# Side-chain swaps in a minibinder against a DUF1697 protein

The target is a DUF1697 domain-containing protein from Chitinophagaceae, and the sequence used here may cover just one domain of it.

Target sequence: MGNYIAFHRAINVSGSKIIKMEHLRTMFADMGFKNVASYIQTGNVYFETKATDTDKLAKKIESHLEKELGFEVETFVYTVEELAQVIKKDPFKKIEDDGNAVIYIGFLQSEPEKELVEKLYTYNSDVDTFKVLGKVLYILRYRDKGKSIMTPGFIEKKLKMKCTTRNRKTIHKLLDLYGQ

Its binding site is built largely from loops. One stretch carries N12, V13, S14, G15, I18, I19 and K20, another carries I40, Q41 and T42, and a further loop supplies R143. Strand residues Y39, Y104, R141 and N167 and helical residues M21, R25 and T170 complete the surface. The design set against it is a helical minibinder of 65 residues.

Starting design: NKYKLIIENVLEYLKETGDKKLYKLLKKEYDLIKDSKDDKKYSKMIKEIKKIVKKDDDLWQIVKV

In silico complex, binder last:
Amino acid sequence: MGNYIAFHRAINVSGSKIIKMEHLRTMFADMGFKNVASYIQTGNVYFETKATDTDKLAKKIESHLEKELGFEVETFVYTVEELAQVIKKDPFKKIEDDGNAVIYIGFLQSEPEKELVEKLYTYNSDVDTFKVLGKVLYILRYRDKGKSIMTPGFIEKKLKMKCTTRNRKTIHKLLDLYGQ
Amino acid sequence: NKYKLIIENVLEYLKETGDKKLYKLLKKEYDLIKDSKDDKKYSKMIKEIKKIVKKDDDLWQIVKV
């Protein structure tokens, strides 16, 4: 039995793609996943399964959700162990989330081309700092330093792929709830 | 009833994240209108919520319509 978390892209945002968390959990259970639980409305779903290929799991979940909901929900699947490594490797881990400094974790569909990452880094400023490690994007934002360039579409246009972001504190909470 | 669902999502979010003061305040207001068929009551409440939650990125994404 493997332990996984699915991250759904752009659900319950701006009155769009509204999904009740109870319904989302039911759809996961209907796929045969065990011990299904969720955390907050951004769509962070813990589940257990014997399957081991996270890319195939993401495609299975996407297909089922699209059939049930009538719209596409891009989905990123990580093992609990992989998420622990995401936090361990965080280049901003010494910076505390204090409401002014906020750290985000972006999940990418794949490791982006080196040239795209280098171009993204040209947008680093005293407001936003981007770091890419494999297929994970880390973002440091200082709210008091100006208007952030980090929008849902900006990252995806620069890296030419779908991305979903979470506050780093959400990833910590998920590890507290479902770690071990 | 899109607006009603948005408010319910906000309430569940606040309950899970442990913001007891704001949950209690908004739950009380929601309970007064939750059986209404008048969408204007729900959209009015959403406008009120938007004034309160500007610094919470997750809540802002839920309510910004």
């Amino acid at each position: 039995m493997g332990n996984y978390i699915a991250f759904h892209r752009a659900i319950n945002v701006s009155g769009s793609k509204i999904i009740k968390m109870e319904h989302l959990r039911t759809m996961f259970a209907d796929m045969g996943f065990k011990n299904v639980a969720s955390y907050i409305q951004t769509g962070n779903v813990y589940f257990e399964t014997k399957a081991t290929d996270t890319d195939k799991l993401a495609k299975k979940i996407e297909s089922h959700l699209e059939k049930e909901l009538g719209f596409e929900v891009e989905t990123f699947v990580y093992t609990v162990e992989e998420l622990a490594q995401v936090i361990k490797k965080d280049p901003f881990k010494k910076i505390e989330d204090d409401g002014n400094a906020v750290i985000y974790i972006g999940f990418l569909q794949s490791e982006p081309e080196k040239e795209l990452v280098e171009k993204l880094y040209t947008y680093n400023s005293d407001v936003d700092t981007f770091k890419v490690l494999g297929k994970v994007l880390y973002i440091l934002r200082y709210r008091d330093k100006g208007k952030s360039i980090m929008t849902p579409g900006f990252i995806e246009k620069k890296l030419k792929m779908k991305c979903t972001t979470r506050n780093r504190k959400t990833i910590h909470k998920l590890l507290d709830l479902y770690g071990q | 009833n899109k607006y009603k669902l948005i408010i319910e999502n906000v309430l569940e979010y606040l309950k899970e994240t442990g913001d007891k003061k704001l949950y209690k305040l908004l739950k009380k207001e929601y309970d007064l209108i939750k059986d209404s068929k008048d969408d204007k009551k729900y959209s009015k409440m959403i406008k009120e919520i938007k004034k309160i939650v500007k610094k919470d990125d997750d809540l802002w994404q839920i309510v910004k319509v």

At the outset, the binder's helix 1 runs past the target's G15, I18 and K20 and on to Y39, I40 and Q41. Helix 4 reaches the target's Y104, R143, V13 and Q41, and the binder's C-terminal tail lies against target S14.

All structures and binding outcomes described here come from computation, and none has been measured. Each mutant carries a swap made on the best design so far, called the template, and is compared with that template.

## 1. E16D

The swap E16D, in helix 1 of the binder, is predicted to improve binding. Glutamate at this position packs against the target's Y39 and I40 and hydrogen-bonds to the I40 backbone, and aspartate does the same. Elsewhere, binder K64 loses its backbone hydrogen bond to target S14.

The contacts alone do not account for the gain. One possibility is that aspartate, a methylene shorter, makes the same interactions with less flexibility to give up on binding. The mutant becomes the template.

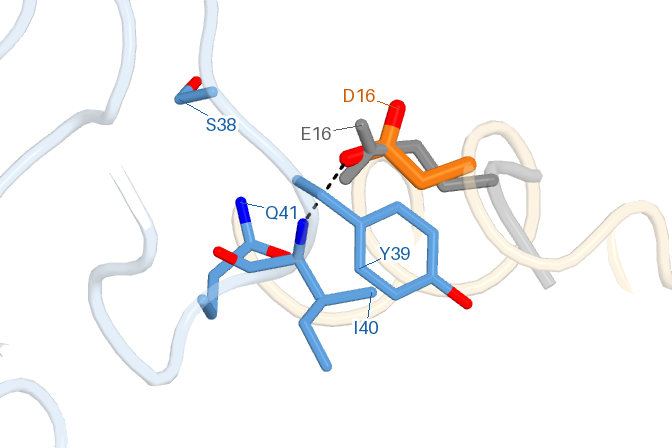
The E16D swap beside target Y39, I40 and Q41, with the old side chain in gray, the new one in orange and the target's residues in blue. These views use one predicted model apiece and draw its polar contacts as dashes; some don't hold up in repeat predictions, and the text doesn't count them.

## 2. K55H

With K55H, in the binder loop before helix 4, the modelled interface deteriorates. Lysine only grazes the target's R143, and histidine comes no closer to a firm contact. The swap exchanges a long, positively charged chain for a compact, mostly neutral ring, but no change in contacts explains the loss. The template keeps K55.

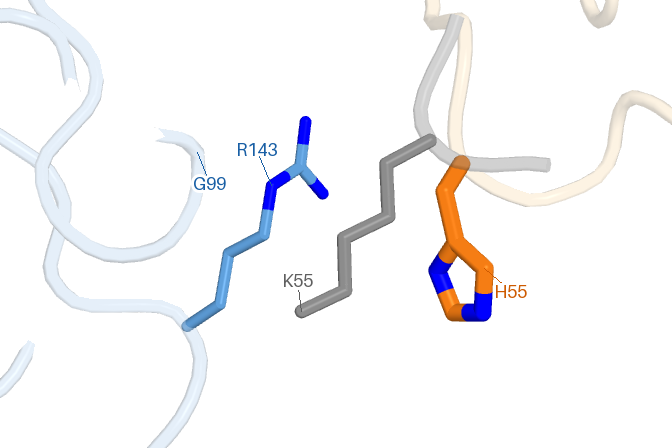
The K55H swap, shown with target G99 and R143.

## 3. K64N

The K64N mutant, altered in the binder's tail, outperforms the template in silico. Whereas lysine simply rests against the target's S14, asparagine makes a backbone hydrogen bond to it, restoring the kind of link that disappeared with E16D. The neighbouring binder residue V65 also settles against S14.

Because the bond involves backbone, the benefit may be indirect: a short, neutral side chain could let the tail adopt a shape that better fits this target loop. K64N is carried forward alongside E16D.

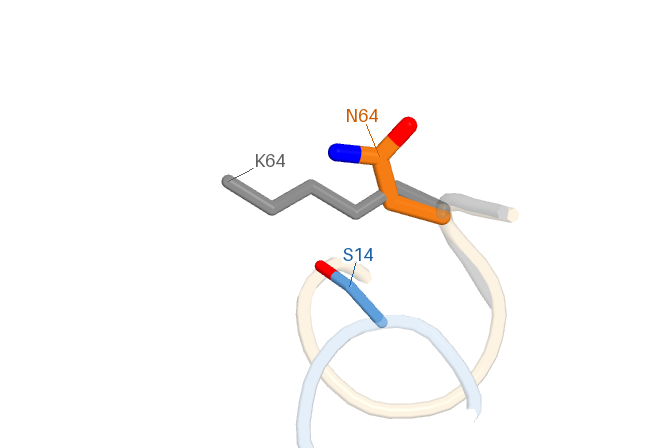
The K64N swap next to target S14.

## 4. Q61G

Predicted binding is essentially unchanged by Q61G, in helix 4. The binder's glutamine is linked to target S14 by a hydrogen bond between the two backbones, and glycine preserves it. Such a bond needs no side-chain atoms, which probably explains why the whole side chain can be removed without evident cost. The template retains Q61.

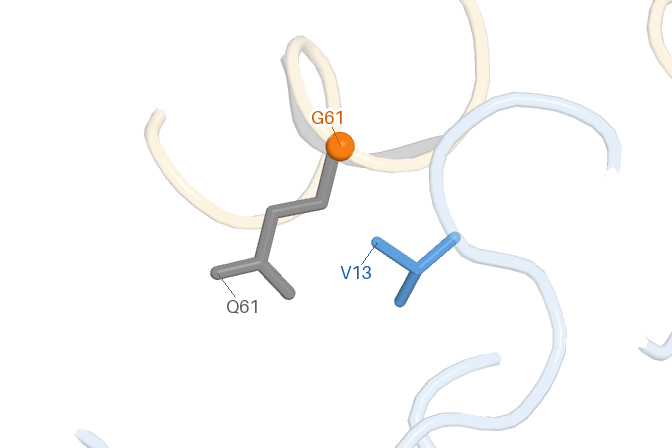
The Q61G swap near target V13.

## 5. D58I

The mutant bearing D58I in helix 4 is expected to be a weaker binder. Both aspartate and isoleucine pack against the target's T42, and the differences appear along binder helix 1. There, L5 gains packing on target K20 and N9 gains a hydrogen bond to the backbone of target I19, while binder E12 and D16 stop packing on target Q41 and I40, respectively.

A branched hydrocarbon may be a poor match for the polar surroundings of T42, and the redistributed contacts suggest that it shifts how the binder sits. The swap is discarded.

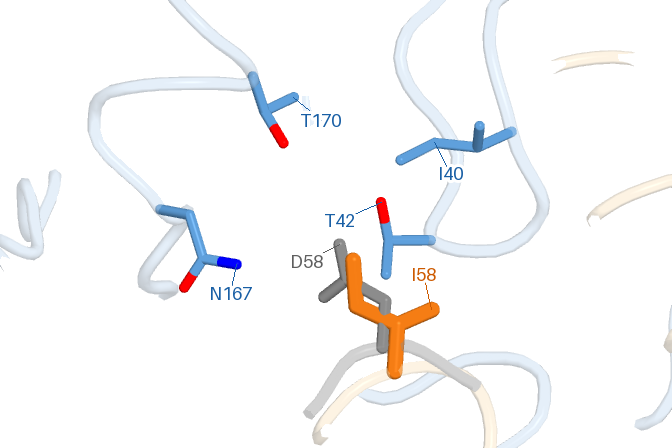
The D58I swap among target I40, T42, N167 and T170.

## 6. I6L

I6L, near the start of helix 1, is predicted to impair binding. Isoleucine packs on the target's I18, and leucine keeps that contact while also reaching target G15. The two residues are equally large and similarly hydrophobic, differing in where the chain branches. Isoleucine's shape may fit I18 better, although the contacts do not show why the added reach fails to help. I6 stays.

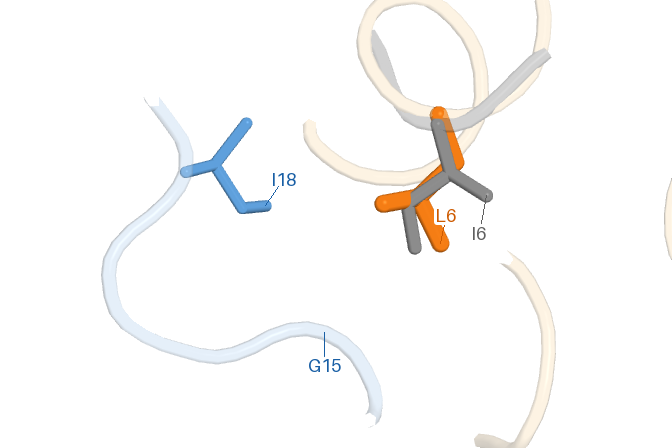
The I6L swap, shown with target G15 and I18.

## 7. T17H

Predicted binding is much weaker with T17H, in helix 1. Threonine lies at the fringe of the target's Y39 and I40, whereas histidine packs on both and hydrogen-bonds to the I40 backbone. Binder I6 also gains packing on target G15, and binder E12 forms hydrogen bonds to the backbone of target M21 and E22.

These additions come with losses. Binder E12 no longer packs on target Q41, binder Y13 loses its backbone hydrogen bond to Q41, and binder D16 comes away from target Y39. The likely reading is that the larger ring crowds a region already served by D16 and displaces helix 1 from its seat on Q41. New contacts can thus be a symptom of a disturbed fit. The template keeps T17.

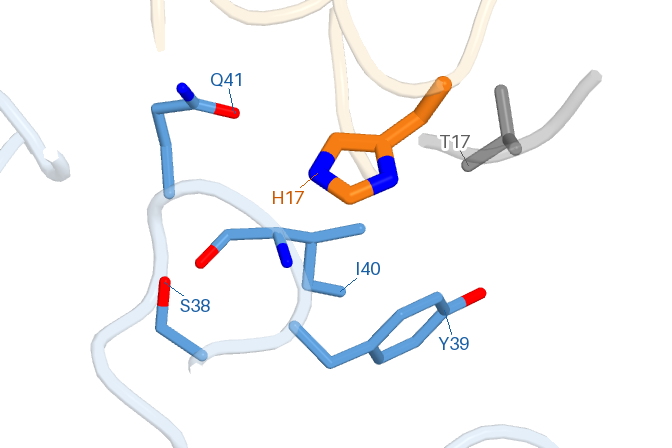
The T17H swap beside target S38, Y39, I40 and Q41.

## 8. K55R

The K55R mutant performs about as well as the template in silico. Like lysine, arginine at this binder loop position makes only glancing contact with the target's R143. Since arginine is tolerated and histidine is not, length or positive charge may matter here, perhaps for the binder's own loop more than for any direct interaction with the target. The swap is not adopted.

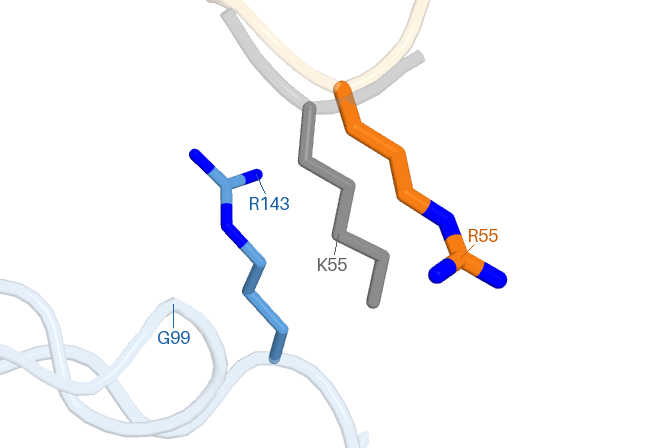
The K55R swap, shown with target G99 and R143.

## 9. I62M

The modelled interface improves with I62M, in helix 4. Isoleucine packs on the target's Q41, while methionine packs on both Q41 and target N12. Some packing is lost along helix 1, between binder K2 and target G15, binder E12 and target Q41, and binder D16 and target I40. The hydrogen bonds from E12 and D16 survive.

Methionine is longer and more flexible than isoleucine and has no branch, which plausibly lets it lie against both target amides and more than offset the losses. I62M joins E16D and K64N in the template.

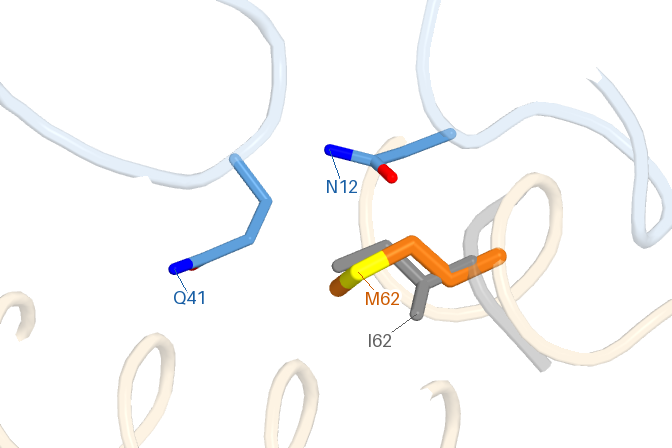
The I62M swap with target N12 and Q41.

## 10. Q61F

Q61F is predicted to leave binding about the same. Phenylalanine keeps the main-chain hydrogen bond between this helix 4 position and target S14, and adds packing on target V13. An aromatic ring against valine is a reasonable hydrophobic pairing, yet it brings no clear benefit. With glycine, glutamine and phenylalanine all behaving alike, binder position 61 appears to contribute mainly through its backbone. Q61 remains.

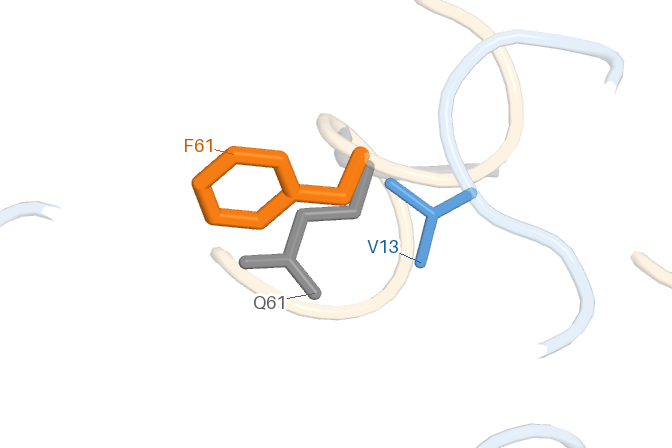
The Q61F swap near target V13.

## 11. E8D

With E8D in helix 1, the mutant is expected to bind about as well as the template. Glutamate forms a salt bridge with the target's K20, but the shorter aspartate holds no lasting contact with the target. In addition, binder K2 regains packing on target G15, and binder D16 loses its hydrogen bond to the backbone of target I40.

The salt bridge therefore seems dispensable, as is often true of charge pairs that compete with water, though the other shifts could partly mask its value. The template keeps E8.

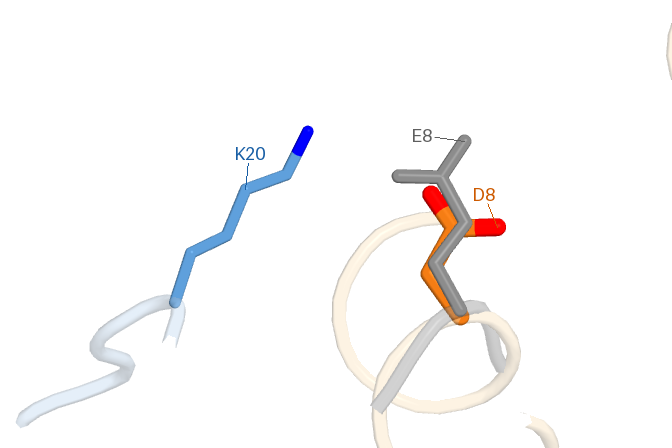
The E8D swap opposite target K20.

## 12. V65L

The modelled interface is neither better nor worse for V65L, at the binder's C-terminus. Valine and leucine both rest against the target's S14. A small polar serine offers little surface for a larger hydrophobic group to bury, so the extra carbon probably has nothing to add. V65 is retained.

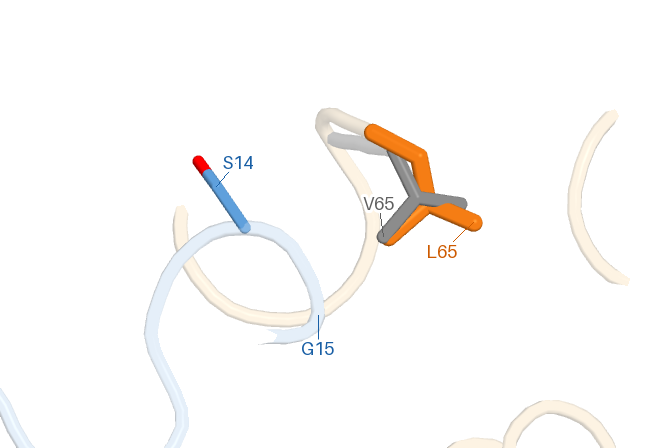
The V65L swap beside target S14 and G15.

## 13. E12I

The E12I mutant, altered in helix 1, underperforms in silico by a wide margin. Glutamate hydrogen-bonds to the target's Q41, whereas isoleucine cannot do so with its side chain and merely brushes target M21. Binder D16 regains packing on target I40, but binder K2 leaves target I18, the salt bridge from binder E8 to target K20 breaks, and binder M62 loses touch with target N12.

Because E8D gives up the same salt bridge without evident harm, the missing bond to Q41 is the stronger suspect. The swap is rejected.

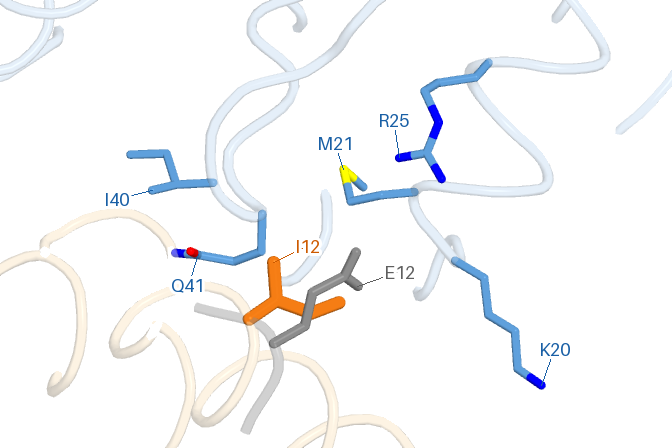
The E12I swap among target K20, M21, R25, I40 and Q41.

## 14. E12W

E12W is predicted to impair binding severely. Tryptophan makes only marginal contact with the target's Q41, and the glutamate's hydrogen bond is gone. Binder D16 again picks up packing on target I40.

This time the binder's E8 and M62 keep their contacts, which points more directly to position 12 itself. A large ring apparently cannot stand in for the carboxylate, which accepts a hydrogen bond and also complements the positive charge of nearby target K20 and R25. The template keeps E12.

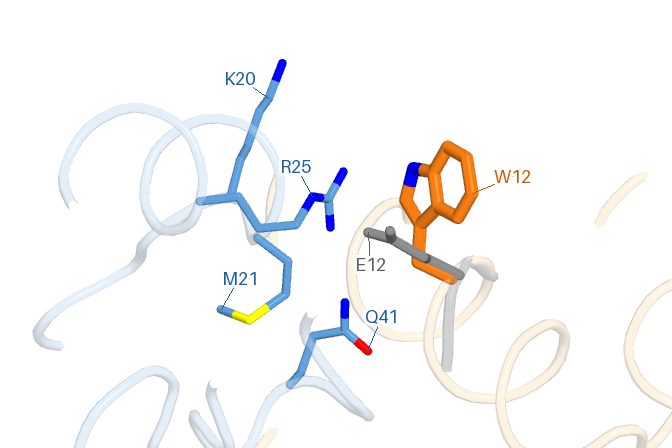
The E12W swap, shown with target K20, M21, R25 and Q41.

## 15. E12T

Predicted binding is far weaker with E12T. Threonine packs on the target's Q41 but does not hydrogen-bond to it as glutamate does. Binder E8 loses its salt bridge to target K20, and binder M62 its packing on target N12.

A short hydroxyl-bearing side chain is thus no substitute either. Isoleucine, tryptophan and threonine differ widely in size and polarity, but all forfeit the bond to Q41 and the negative charge. These mutants cannot separate the two effects, and either or both may underlie the loss. E12 stays.

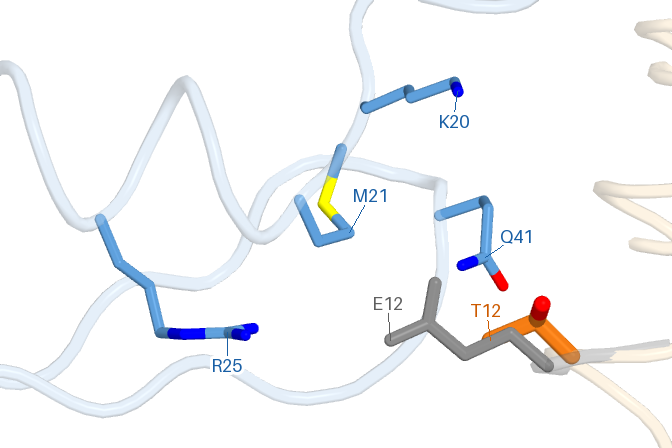
The E12T swap, shown with target K20, M21, R25 and Q41.

## The best design and what the target asks of a binder

The best design is E16D+K64N+I62M. It is expected to be a much stronger binder than the starting design, and its interface is predicted with confidence.

Final sequence: NKYKLIIENVLEYLKDTGDKKLYKLLKKEYDLIKDSKDDKKYSKMIKEIKKIVKKDDDLWQMVNV

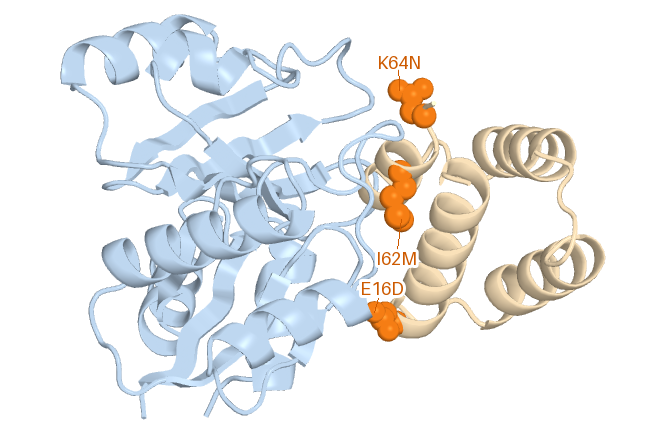
The whole final complex, with the target in pale blue, the binder in pale orange and the side chains that differ from the start as orange spheres.

The predictions favor a binder organised around the target's Q41. Binder E12 hydrogen-bonds to it, Y13 makes a backbone hydrogen bond with it, and N9 and M62 pack against it. Position 12 calls for glutamate over every alternative tried, and position 62 for a long, flexible methionine that also reaches target N12. At the target's Y39 and I40, the preference is for a short aspartate at binder position 16 with a small threonine beside it at 17.

Further along helix 1, binder K2, L5 and I6 cover target I18, with isoleucine preferred to leucine at position 6. Target S14 is held largely through backbone hydrogen bonds with binder positions 61 and 64, and asparagine is favored over lysine at 64. Binder D57 pairs with target Y104 and R143, and binder N9 hydrogen-bonds to target N12 and the I19 backbone, although neither position is tested by a swap.

The models leave some freedom at binder positions 8, 61 and 65, and accept lysine or arginine at 55. They disfavor histidine at 17 or 55, a hydrophobic isoleucine in place of D58, and swaps that trade away the hydrogen bonds to target Q41, even when new contacts appear in their place.